A walk through an antibody interface on a GSKIP domain-containing protein

Arg46 is the residue to look for first on this target. It is the one positively charged side chain at the site, on a strand, with the acidic residues Glu34, Glu51 and Glu53 also in the neighborhood. Around it lie a polar strand stretch, Ser31 and Ser32, the greasy residues Phe33, Val48 and Leu50, and then Gly52 and Pro54. Gln92 reaches in from a helix. The target is a GSKIP domain-containing protein from Polyporaceae, and the binder is an antibody Fv with a heavy chain (HC) and a light chain (LC). Everything said here about structure or binding comes out of a computer model; none of it has been measured.

Target sequence: MSSPAYQQSEPSSFTREELERALIENSYGISSFELMSSSPLKATARVVLLEGEPIIISLTSRGPSEPPVDPDLDSETVFETLEQLLQTVSPQYESAKRNALLAKLEALASDST

Starting antibody: VH: QVQLQESGPGLVAPSQSLSITCTVSGFSLILSIVNWVRQPPGKGLEWLGMINISDISKYNSALKSRLSISKDNSKSQVFLKMNSLHTDDTARYYCARSGAGSMDYWGQGTTVTVSS VL: DIVLTQSPASLSASVGETVTITCRASGNISKELAWYQQKQGKSPQLLVYYMDKLADGVPSRFSGSGSGTQYSLKINSLQPDDFGSYYCQHYYKYPYTFGGGTKLEIK

Co-folded model of the target and the binder:
Amino acid sequence: MSSPAYQQSEPSSFTREELERALIENSYGISSFELMSSSPLKATARVVLLEGEPIIISLTSRGPSEPPVDPDLDSETVFETLEQLLQTVSPQYESAKRNALLAKLEALASDST
Amino acid sequence: QVQLQESGPGLVAPSQSLSITCTVSGFSLILSIVNWVRQPPGKGLEWLGMINISDISKYNSALKSRLSISKDNSKSQVFLKMNSLHTDDTARYYCARSGAGSMDYWGQGTTVTVSS
Amino acid sequence: DIVLTQSPASLSASVGETVTITCRASGNISKELAWYQQKQGKSPQLLVYYMDKLADGVPSRFSGSGSGTQYSLKINSLQPDDFGSYYCQHYYKYPYTFGGGTKLEIK
């Protein structure tokens, strides 16, 4: 059976779910998040970084981005992944990622009996 | 009906340690930041630190060596420990939930007196 | 660490007057500033966040303004329930800090 290529997923719910999943998967690398309003093509969340600053993250089909401070002067940088965005804006993200990986490896080792 | 309630020792001798428990209800600690703030009698508010959704804590720079914040999500409790108490640590101690950095819900606070 | 300097430290005013309290940051905090009200013997309550956004249930006679390092809280048409202490607080980066407070007393 061919795929239902003419039926698209519900736009706001799909994009919102994708952003939420990515943030949950990265919860070790942020202080908190709160999903905000979304549109059919764009989901937005407020994220508190490990450094303590709240930022806005948007997700579209092009990828995650942070809205420019001055849209007249700045262009929006779109990252391939949420992880790349967090690495760029949060100096503490890499050590948090490394610590989460070590904890996961430690849990697997204790489960080997 | 978000609520936070502090429970502490009341009176503590100098050089000893302070332990305060914040019990929360009406929201999930798994998804929330909790802050600790104190207020000496007749004085202003002082941020002590926070614990985030991944159990990472940050502290007031001047007090960092004496502070420890931890939590138990299954008990809906956040803990503050402060070592090497002085009389200047006499204050009302609050826990407060924050969303995007501002603290929208506060406990009633608990008074701790450090005295011989 | 970012230091917040509030002024004045205290002021007296009558019901119906308008007052302004200021908060100066030692560095740019990009509007990531909150204001709290604390009545005698009570816990602080959030009034304003992100420089000018009112918390739920806060009357529109409260307003915040500012940018960069200079911020203000304005209270129009003071009511009896408005007397107490006011604190600014930044959340630009850890550690967070509060201003020294402003005590607003009835004249």

Numbers run sequentially along each chain shown, so they differ from the usual antibody schemes. Each candidate below is compared with the reference, meaning the best design so far, and the starting antibody is the first reference.

1. The first candidate carries one mutation, HC Ile33→Pro, in CDR-H1. In the reference, Ile33 rests against target Ser31, Ser32 and Val48, a greasy side chain on a partly greasy patch. The mutation is predicted to be strongly damaging, and the reference stays as it is. The model finds no placement it trusts, so there are no new contacts to read. A likely reason is that proline is rigid and lacks isoleucine's branched, flexible side chain, which may suit neither the loop nor the patch.

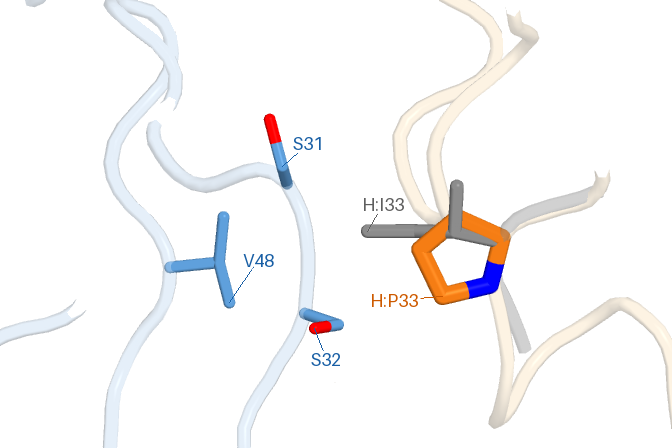
HC Ile33→Pro laid onto the reference pose, near target Ser31, Ser32 and Val48; the old side chain is gray, the new one orange and the target's residues blue. The close-ups each come from a single predicted structure, whose polar contacts are dashed; the text goes by what most predictions agree on, which may be fewer bonds.

2. This candidate combines three mutations: HC Ile33→Ser, HC Ser54→Ile and LC Glu32→Gly. Ile33 makes the contacts just described. Ser54, in CDR-H2, uses its side chain to hydrogen-bond to the backbone of target Ser27 and Tyr28, and lies against Tyr28. LC Glu32, in CDR-L1, touches target Glu53 and Pro54, with its negative charge close to that of Glu53. Together the three are predicted to be strongly damaging, and the reference is kept. Again no reliable pose emerges. Serine is smaller and more polar than isoleucine, so a weaker greasy contact at position 33 may contribute, but the mutations came together and the blame cannot be divided.

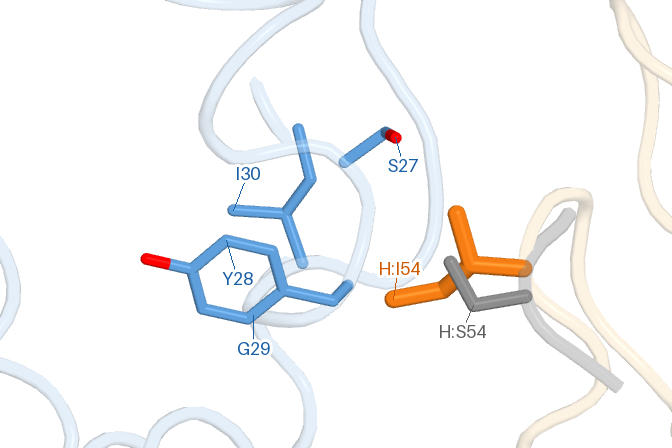
HC Ser54→Ile laid onto the reference pose, near target Ser27, Tyr28, Gly29 and Ile30.

3. Next comes a single mutation in CDR-H3, HC Gly99→Arg. Glycine has no side chain to offer, and it only grazes target Ser32 and Val48. Arginine here is predicted to be advantageous, by a plain margin, so Arg99 is carried forward in a new reference. The new side chain lies along target Glu34 and forms a salt bridge with it. The attraction of opposite charges, where there was almost no contact before, probably accounts for the gain.

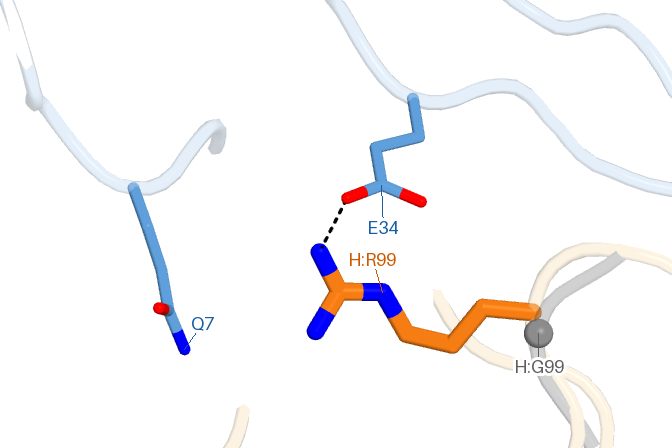
HC Gly99→Arg, with target Gln7 and Glu34.

4. On that reference, three mutations arrive at once: HC Asn52→Tyr, HC Ile53→Met and LC Tyr94→Met. Asn52 hydrogen-bonds to target Ser31 and rests on it. Ile53 touches Ser27, Ile30, Ser31 and Ser32, while its backbone pairs with that of Ser31. On the light chain, Tyr94 spreads over target Leu50, Glu51 and Gly52, and its backbone bonds to that of Glu51. The set is predicted to be strongly damaging, so the reference does not move. The model offers no dependable pose. Tyrosine is much larger than asparagine and may crowd the strand at Ser31, but nothing here separates its effect from that of the two methionines.

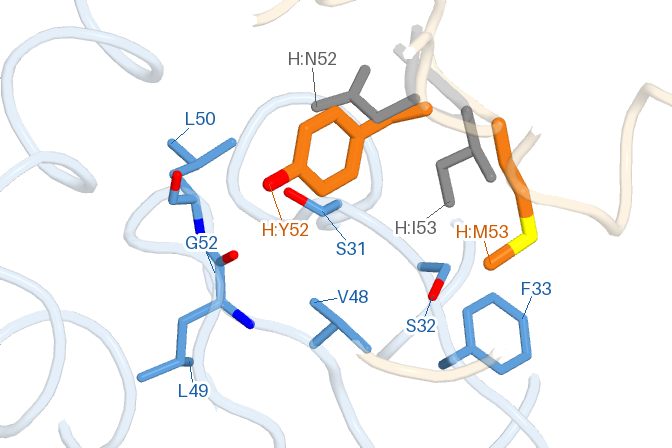
HC Ile53→Met and HC Asn52→Tyr laid onto the reference pose, near target Ser31, Ser32, Phe33, Val48, Leu49, Leu50 and Gly52.

5. HC Asn52→Tyr returns in this candidate, now with HC Lys58→Pro and LC Tyr92→Ala. Asn52 has its hydrogen bond to target Ser31, Lys58 has one to Gln92 on the helix, and LC Tyr92 lies against Glu53. The prediction is again strongly damaging, and the reference stands. With no trustworthy pose, only the old contacts can guide us. Proline has no polar side-chain group with which to replace lysine's bond to Gln92, which may be part of the cost. How much each mutation contributes remains open.

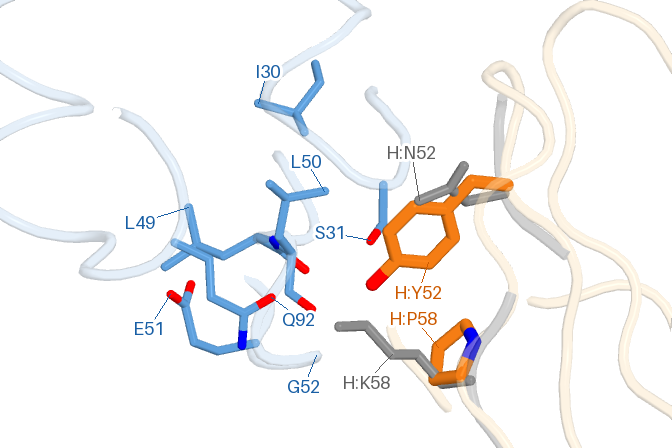
HC Asn52→Tyr and HC Lys58→Pro laid onto the reference pose, near target Ile30, Ser31, Leu49, Leu50, Glu51, Gly52 and Gln92.

6. Now a single light-chain mutation in CDR-L3, LC Tyr91→Gly. The tyrosine ring sits against target Pro54, a pairing that looks reasonable on paper. Removing it is nevertheless predicted to be advantageous, again plainly, and Gly91 joins Arg99 in the new reference. Glycine merely brushes Gly52, Glu53 and Pro54. Meanwhile LC Glu32, itself unchanged, is no longer beside target Glu53. Easing that contact between two negative charges may be what helps.

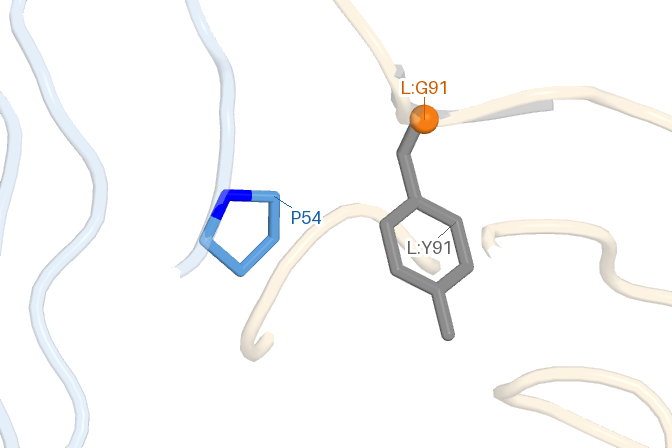
LC Tyr91→Gly, with target Pro54.

7. This candidate tests HC Ser54→Gly alone. In the reference, Ser54 has its side-chain hydrogen bonds to the backbone of target Ser27 and Tyr28, plus contact with Tyr28. The mutation is predicted to be tolerated, with little change either way, and the reference keeps its serine. Glycine only skims Ser27, while nearby HC Leu31 gains a contact with target Phe33. That new greasy contact may offset the lost polar ones.

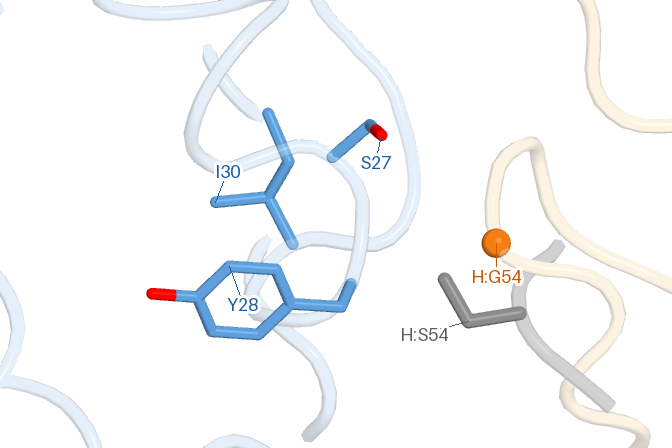
HC Ser54→Gly, with target Ser27, Tyr28 and Ile30.

8. Three CDR-H3 mutations come together here: HC Arg99→Gln, HC Ser102→Pro and HC Met103→Phe. Arg99 holds the salt bridge to target Glu34, but it also sits close to the like charge of target Arg46. Ser102 and Met103 have no steady contact with the target. The trio is predicted to be advantageous, a plain improvement, and all three mutations enter the reference beside LC Gly91. The whole pose shifts. The backbone of Gln99 now hydrogen-bonds to target Ser32, and Pro102 and Phe103 still make no steady contact. HC Ala100 reaches Phe33 and Glu34, and its backbone bonds to Arg46, though it gives up Pro54. Ile33 loses Val48, and Ser54 loses its bond to Ser27. Removing a positive charge from beside Arg46 may help, but the three mutations are not tested apart.

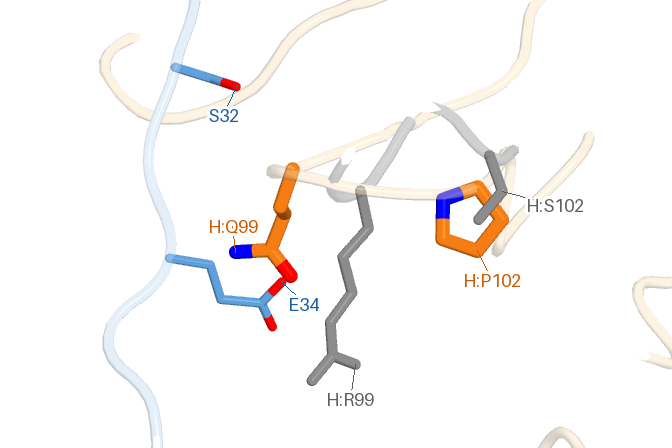
HC Arg99→Gln and HC Ser102→Pro, with the old binder laid onto the new pose, near target Ser32 and Glu34.

9. The next candidate brings HC Ser54→Gly, LC Gly91→Leu and LC Tyr94→Glu. Ser54 now lies against target Tyr28, Gly91 only brushes Gly52 and Pro54, and Tyr94 covers Leu50, Glu51 and Gly52 with its backbone bond to Glu51. The combination is predicted to be strongly damaging, and the reference is retained. Glu94 keeps only Gly52, while Gly54 and Leu91 make faint contacts. Elsewhere, Ile33 and Asn52 lose contacts to Ser31, and Lys58 trades Gln92 for the backbone of Leu50. HC Leu31 picks up Ile24. Putting a negative charge near target Glu51 and Glu53 is a plausible source of trouble, though this candidate alone cannot prove it.

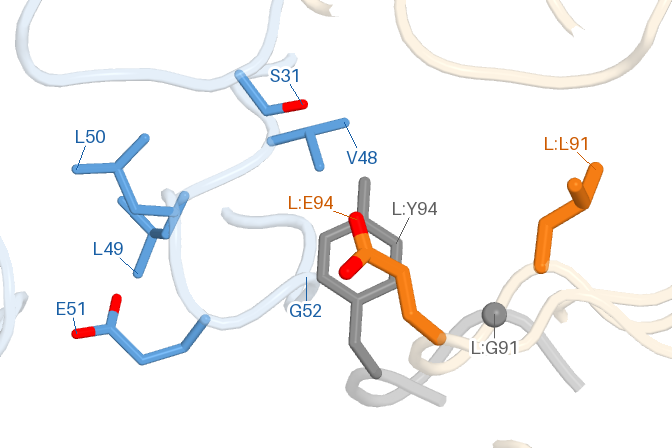
LC Tyr94→Glu and LC Gly91→Leu, with target Ser31, Val48, Leu49, Leu50, Glu51 and Gly52.

10. In CDR-L2, a single mutation: LC Tyr50→Ser. The tyrosine comes only marginally near target Arg46. Its replacement is predicted to be tolerated, essentially neutral, and the reference keeps Tyr50. Serine has the same marginal contact with Arg46. A side chain that contributes so little contact is probably easy to shrink.

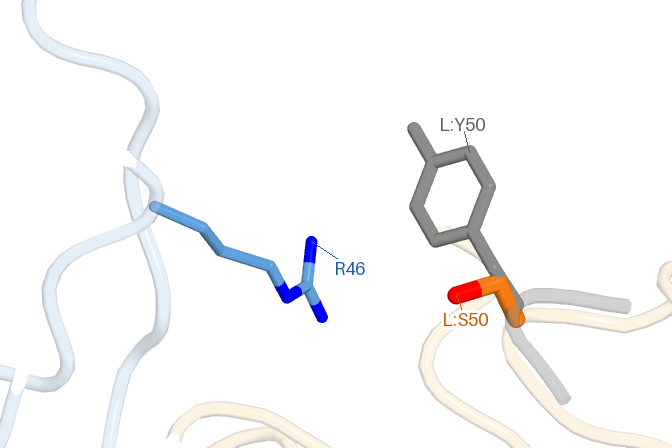
LC Tyr50→Ser, with target Arg46.

11. Back in CDR-H3, this candidate makes HC Gln99→Lys. What Gln99 gives the interface is a backbone hydrogen bond to target Ser32. Lysine is predicted to be tolerated, about level with glutamine, so the reference does not change. The backbone bond survives, and the longer side chain now lies against Glu34. Because the main bond comes from the backbone, the choice of side chain may matter less here.

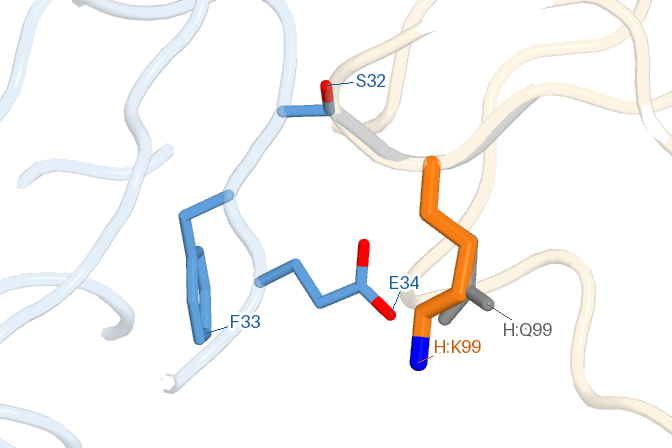
HC Gln99→Lys, with target Ser32, Phe33 and Glu34.

12. HC Ser54 is mutated once more, alone, this time Ser54→Arg. The serine sits against target Tyr28. Arginine is predicted to be damaging, a clear step down though not a collapse, and Ser54 stays. The new side chain does find partners: it hydrogen-bonds to Ser27 and touches both Ser27 and Tyr28. But neighboring Asn52 loses its bond to Ser31, and Ile53 loses Ile30. A long, charged side chain may gain its own contacts by disturbing better ones next door.

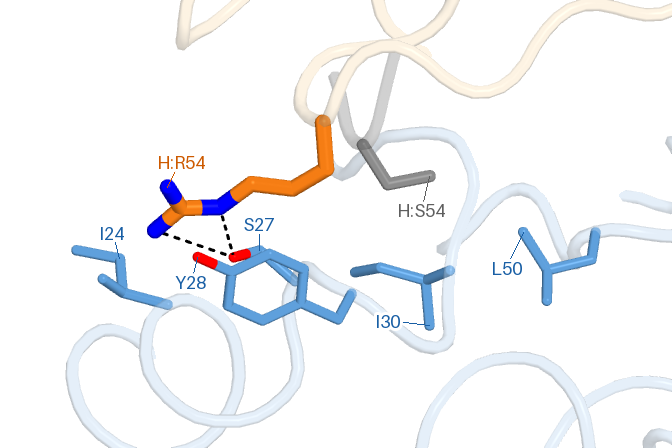
HC Ser54→Arg, with target Ile24, Ser27, Tyr28, Ile30 and Leu50.

13. LC Gly91→Leu, seen earlier in a group, now stands by itself. Gly91 just brushes target Gly52 and Pro54. The mutation is predicted to be tolerated, with no real difference, and glycine remains in the reference. Leucine has the same two faint contacts. The added greasy bulk seems to find nothing firm to hold.

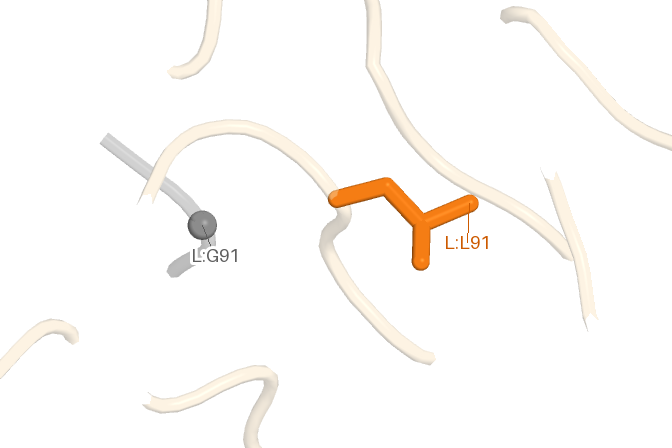
LC Gly91→Leu; no target residue is close enough to be drawn.

14. Two positions along the same loop, the mutation is LC Lys93→Val. Lys93 passes near target Glu51, Gly52 and Glu53 without settling on any of them. Valine is predicted to be tolerated, roughly equal to lysine, and the reference is unchanged. It makes the same light contacts. Lysine's positive charge might have been expected to matter beside two glutamates, but with no salt bridge modelled, losing it appears to cost little.

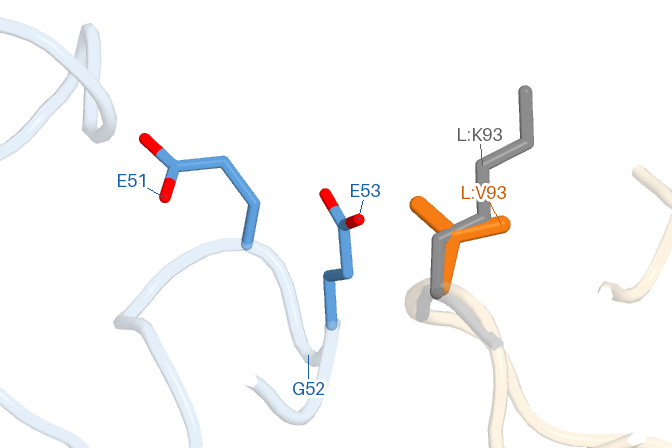
LC Lys93→Val, with target Glu51, Gly52 and Glu53.

15. This candidate combines HC Asn52→Arg, HC Gln99→Lys and LC Tyr94→Asp. Asn52 bonds to target Ser31, Gln99 supplies the backbone bond to Ser32, and Tyr94 covers Leu50, Glu51 and Gly52. The group is predicted to be strongly damaging, and the reference holds. Yet Arg52 keeps Ser31 and adds contact and a side-chain hydrogen bond to the backbone of Leu50, and Lys99 behaves as it did alone. LC Tyr50 gains a hydrogen bond to Arg46, and HC Leu31 touches Ile24. Against that, Asp94 only skims Glu51 and Gly52, Ser54 loses Tyr28, Lys58 loses Gln92, and LC Tyr96 loses its contact with Gly52. Swapping a broad aromatic ring for a short negative side chain near Glu51 is a reasonable suspect, not an isolated cause.

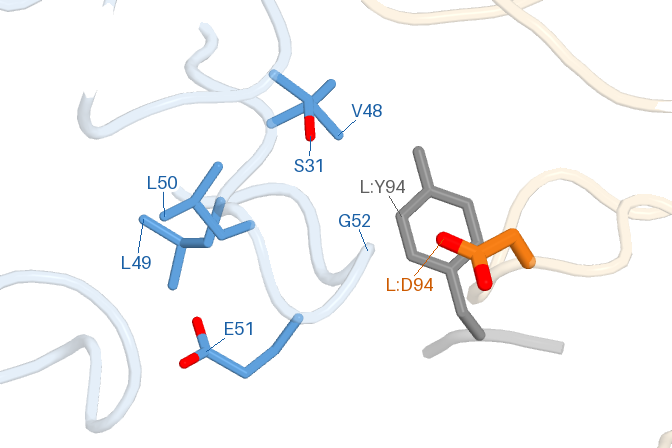
LC Tyr94→Asp, with target Ser31, Val48, Leu49, Leu50, Glu51 and Gly52.

16. Here the mutations are HC Asn52→Thr, HC Gln99→Arg and LC Gly91→Tyr. The old residues offer the bond to target Ser31, the backbone bond to Ser32, and a faint touch on Gly52 and Pro54, respectively. The prediction is strongly damaging, and the reference is kept. Thr52 still touches Ser31 but loses the hydrogen bond. Arg99 keeps the backbone bond and regains the salt bridge to Glu34, Tyr91 only grazes Arg46, Gly52 and Pro54, and Lys58 adds a bond to the backbone of Leu50. The lost Asn52 bond may contribute, but these contacts do not explain so large a drop.

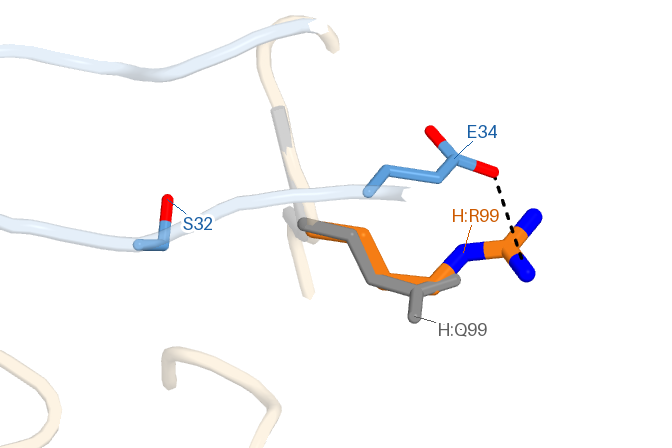
HC Gln99→Arg, with target Ser32 and Glu34.

17. LC Tyr94→Met is now tried without companions. Tyr94 lies over target Leu50, Glu51 and Gly52 and has its backbone bond with Glu51. The mutation is predicted to be damaging, plainly so, and Tyr94 stays. Methionine keeps only Gly52; the other contacts and the backbone bond are gone. Methionine lacks the broad aromatic face of tyrosine, which probably helps to hold this stretch of the target.

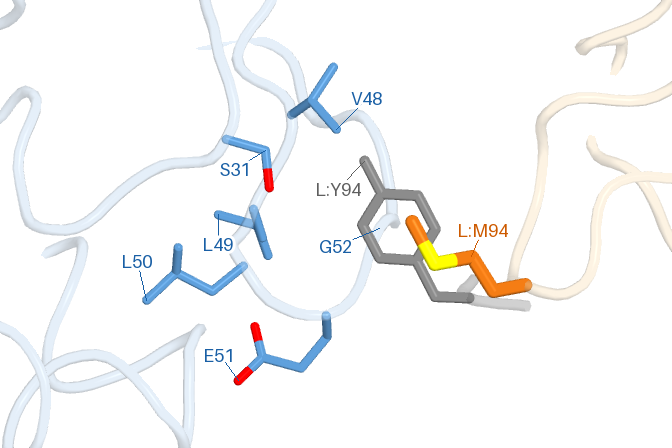
LC Tyr94→Met, with target Ser31, Val48, Leu49, Leu50, Glu51 and Gly52.

18. The mutation here is LC Gly91→Asn, at a position where glycine only brushes target Gly52 and Pro54. It is predicted to be tolerated, much the same as the reference, which keeps Gly91. Asparagine skims Arg46 as well, while HC Ala100 loses its contact with Phe33. The polar side chain seems to gain no firm partner.

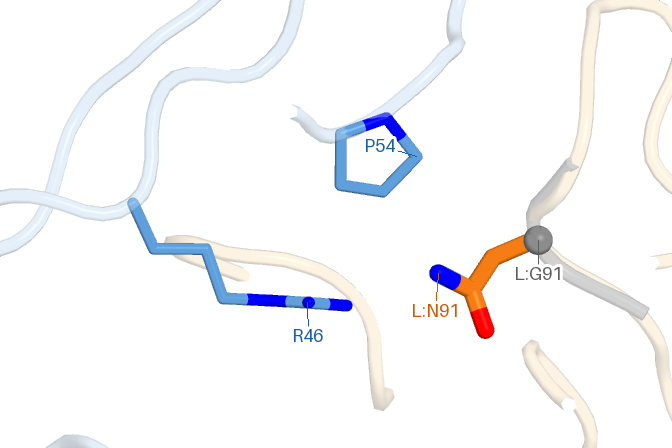
LC Gly91→Asn, with target Arg46 and Pro54.

The overall best is therefore the reference set by candidate 8. It differs from the starting antibody by HC Gly99→Gln, HC Ser102→Pro, HC Met103→Phe and LC Tyr91→Gly, and it is predicted to bind far better than that start. In its modelled interface, LC Glu32 forms a salt bridge with target Arg46, and HC Ile56 rests on Leu50.

Final antibody: VH: QVQLQESGPGLVAPSQSLSITCTVSGFSLILSIVNWVRQPPGKGLEWLGMINISDISKYNSALKSRLSISKDNSKSQVFLKMNSLHTDDTARYYCARSQAGPFDYWGQGTTVTVSS VL: DIVLTQSPASLSASVGETVTITCRASGNISKELAWYQQKQGKSPQLLVYYMDKLADGVPSRFSGSGSGTQYSLKINSLQPDDFGSYYCQHGYKYPYTFGGGTKLEIK

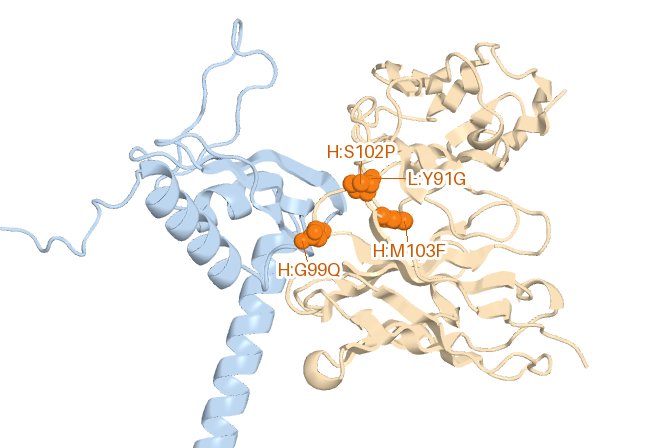
The whole final complex, target pale blue and binder pale orange, with the side chains that differ from the start as orange spheres.

What does this target want from a binder? The predictions favor a heavy chain that follows the strand at Ser31 and Ser32. HC Ile33 should stay greasy and free of proline; serine there failed only in a group. Asn52 and Ile53 look worth keeping for their contacts around Ser31, though every change to them came with others. The same doubt applies to Lys58 and its bond to Gln92. Position 54 favors something small: serine and glycine serve about equally, while arginine costs affinity in the model.

In CDR-H3, position 99 depends on context. Arginine improves on glycine in the early pose, while in the later one glutamine and lysine are level, both with the backbone bond to Ser32. The gain that came with Pro102 and Phe103 belongs to the trio as a whole.

On the light chain, Tyr94 is the position to protect. It wants a broad aromatic side chain over Leu50, Glu51 and Gly52; methionine alone is predicted to hurt, and acidic replacements appear only in failing groups. Position 91 favors losing its original tyrosine, after which glycine, leucine and asparagine are nearly interchangeable. Positions 50 and 93 tolerate the single changes tried. As for charge, the model favors a negative LC Glu32 beside Arg46, and it gives reason for caution about placing more negative charge near Glu51 and Glu53.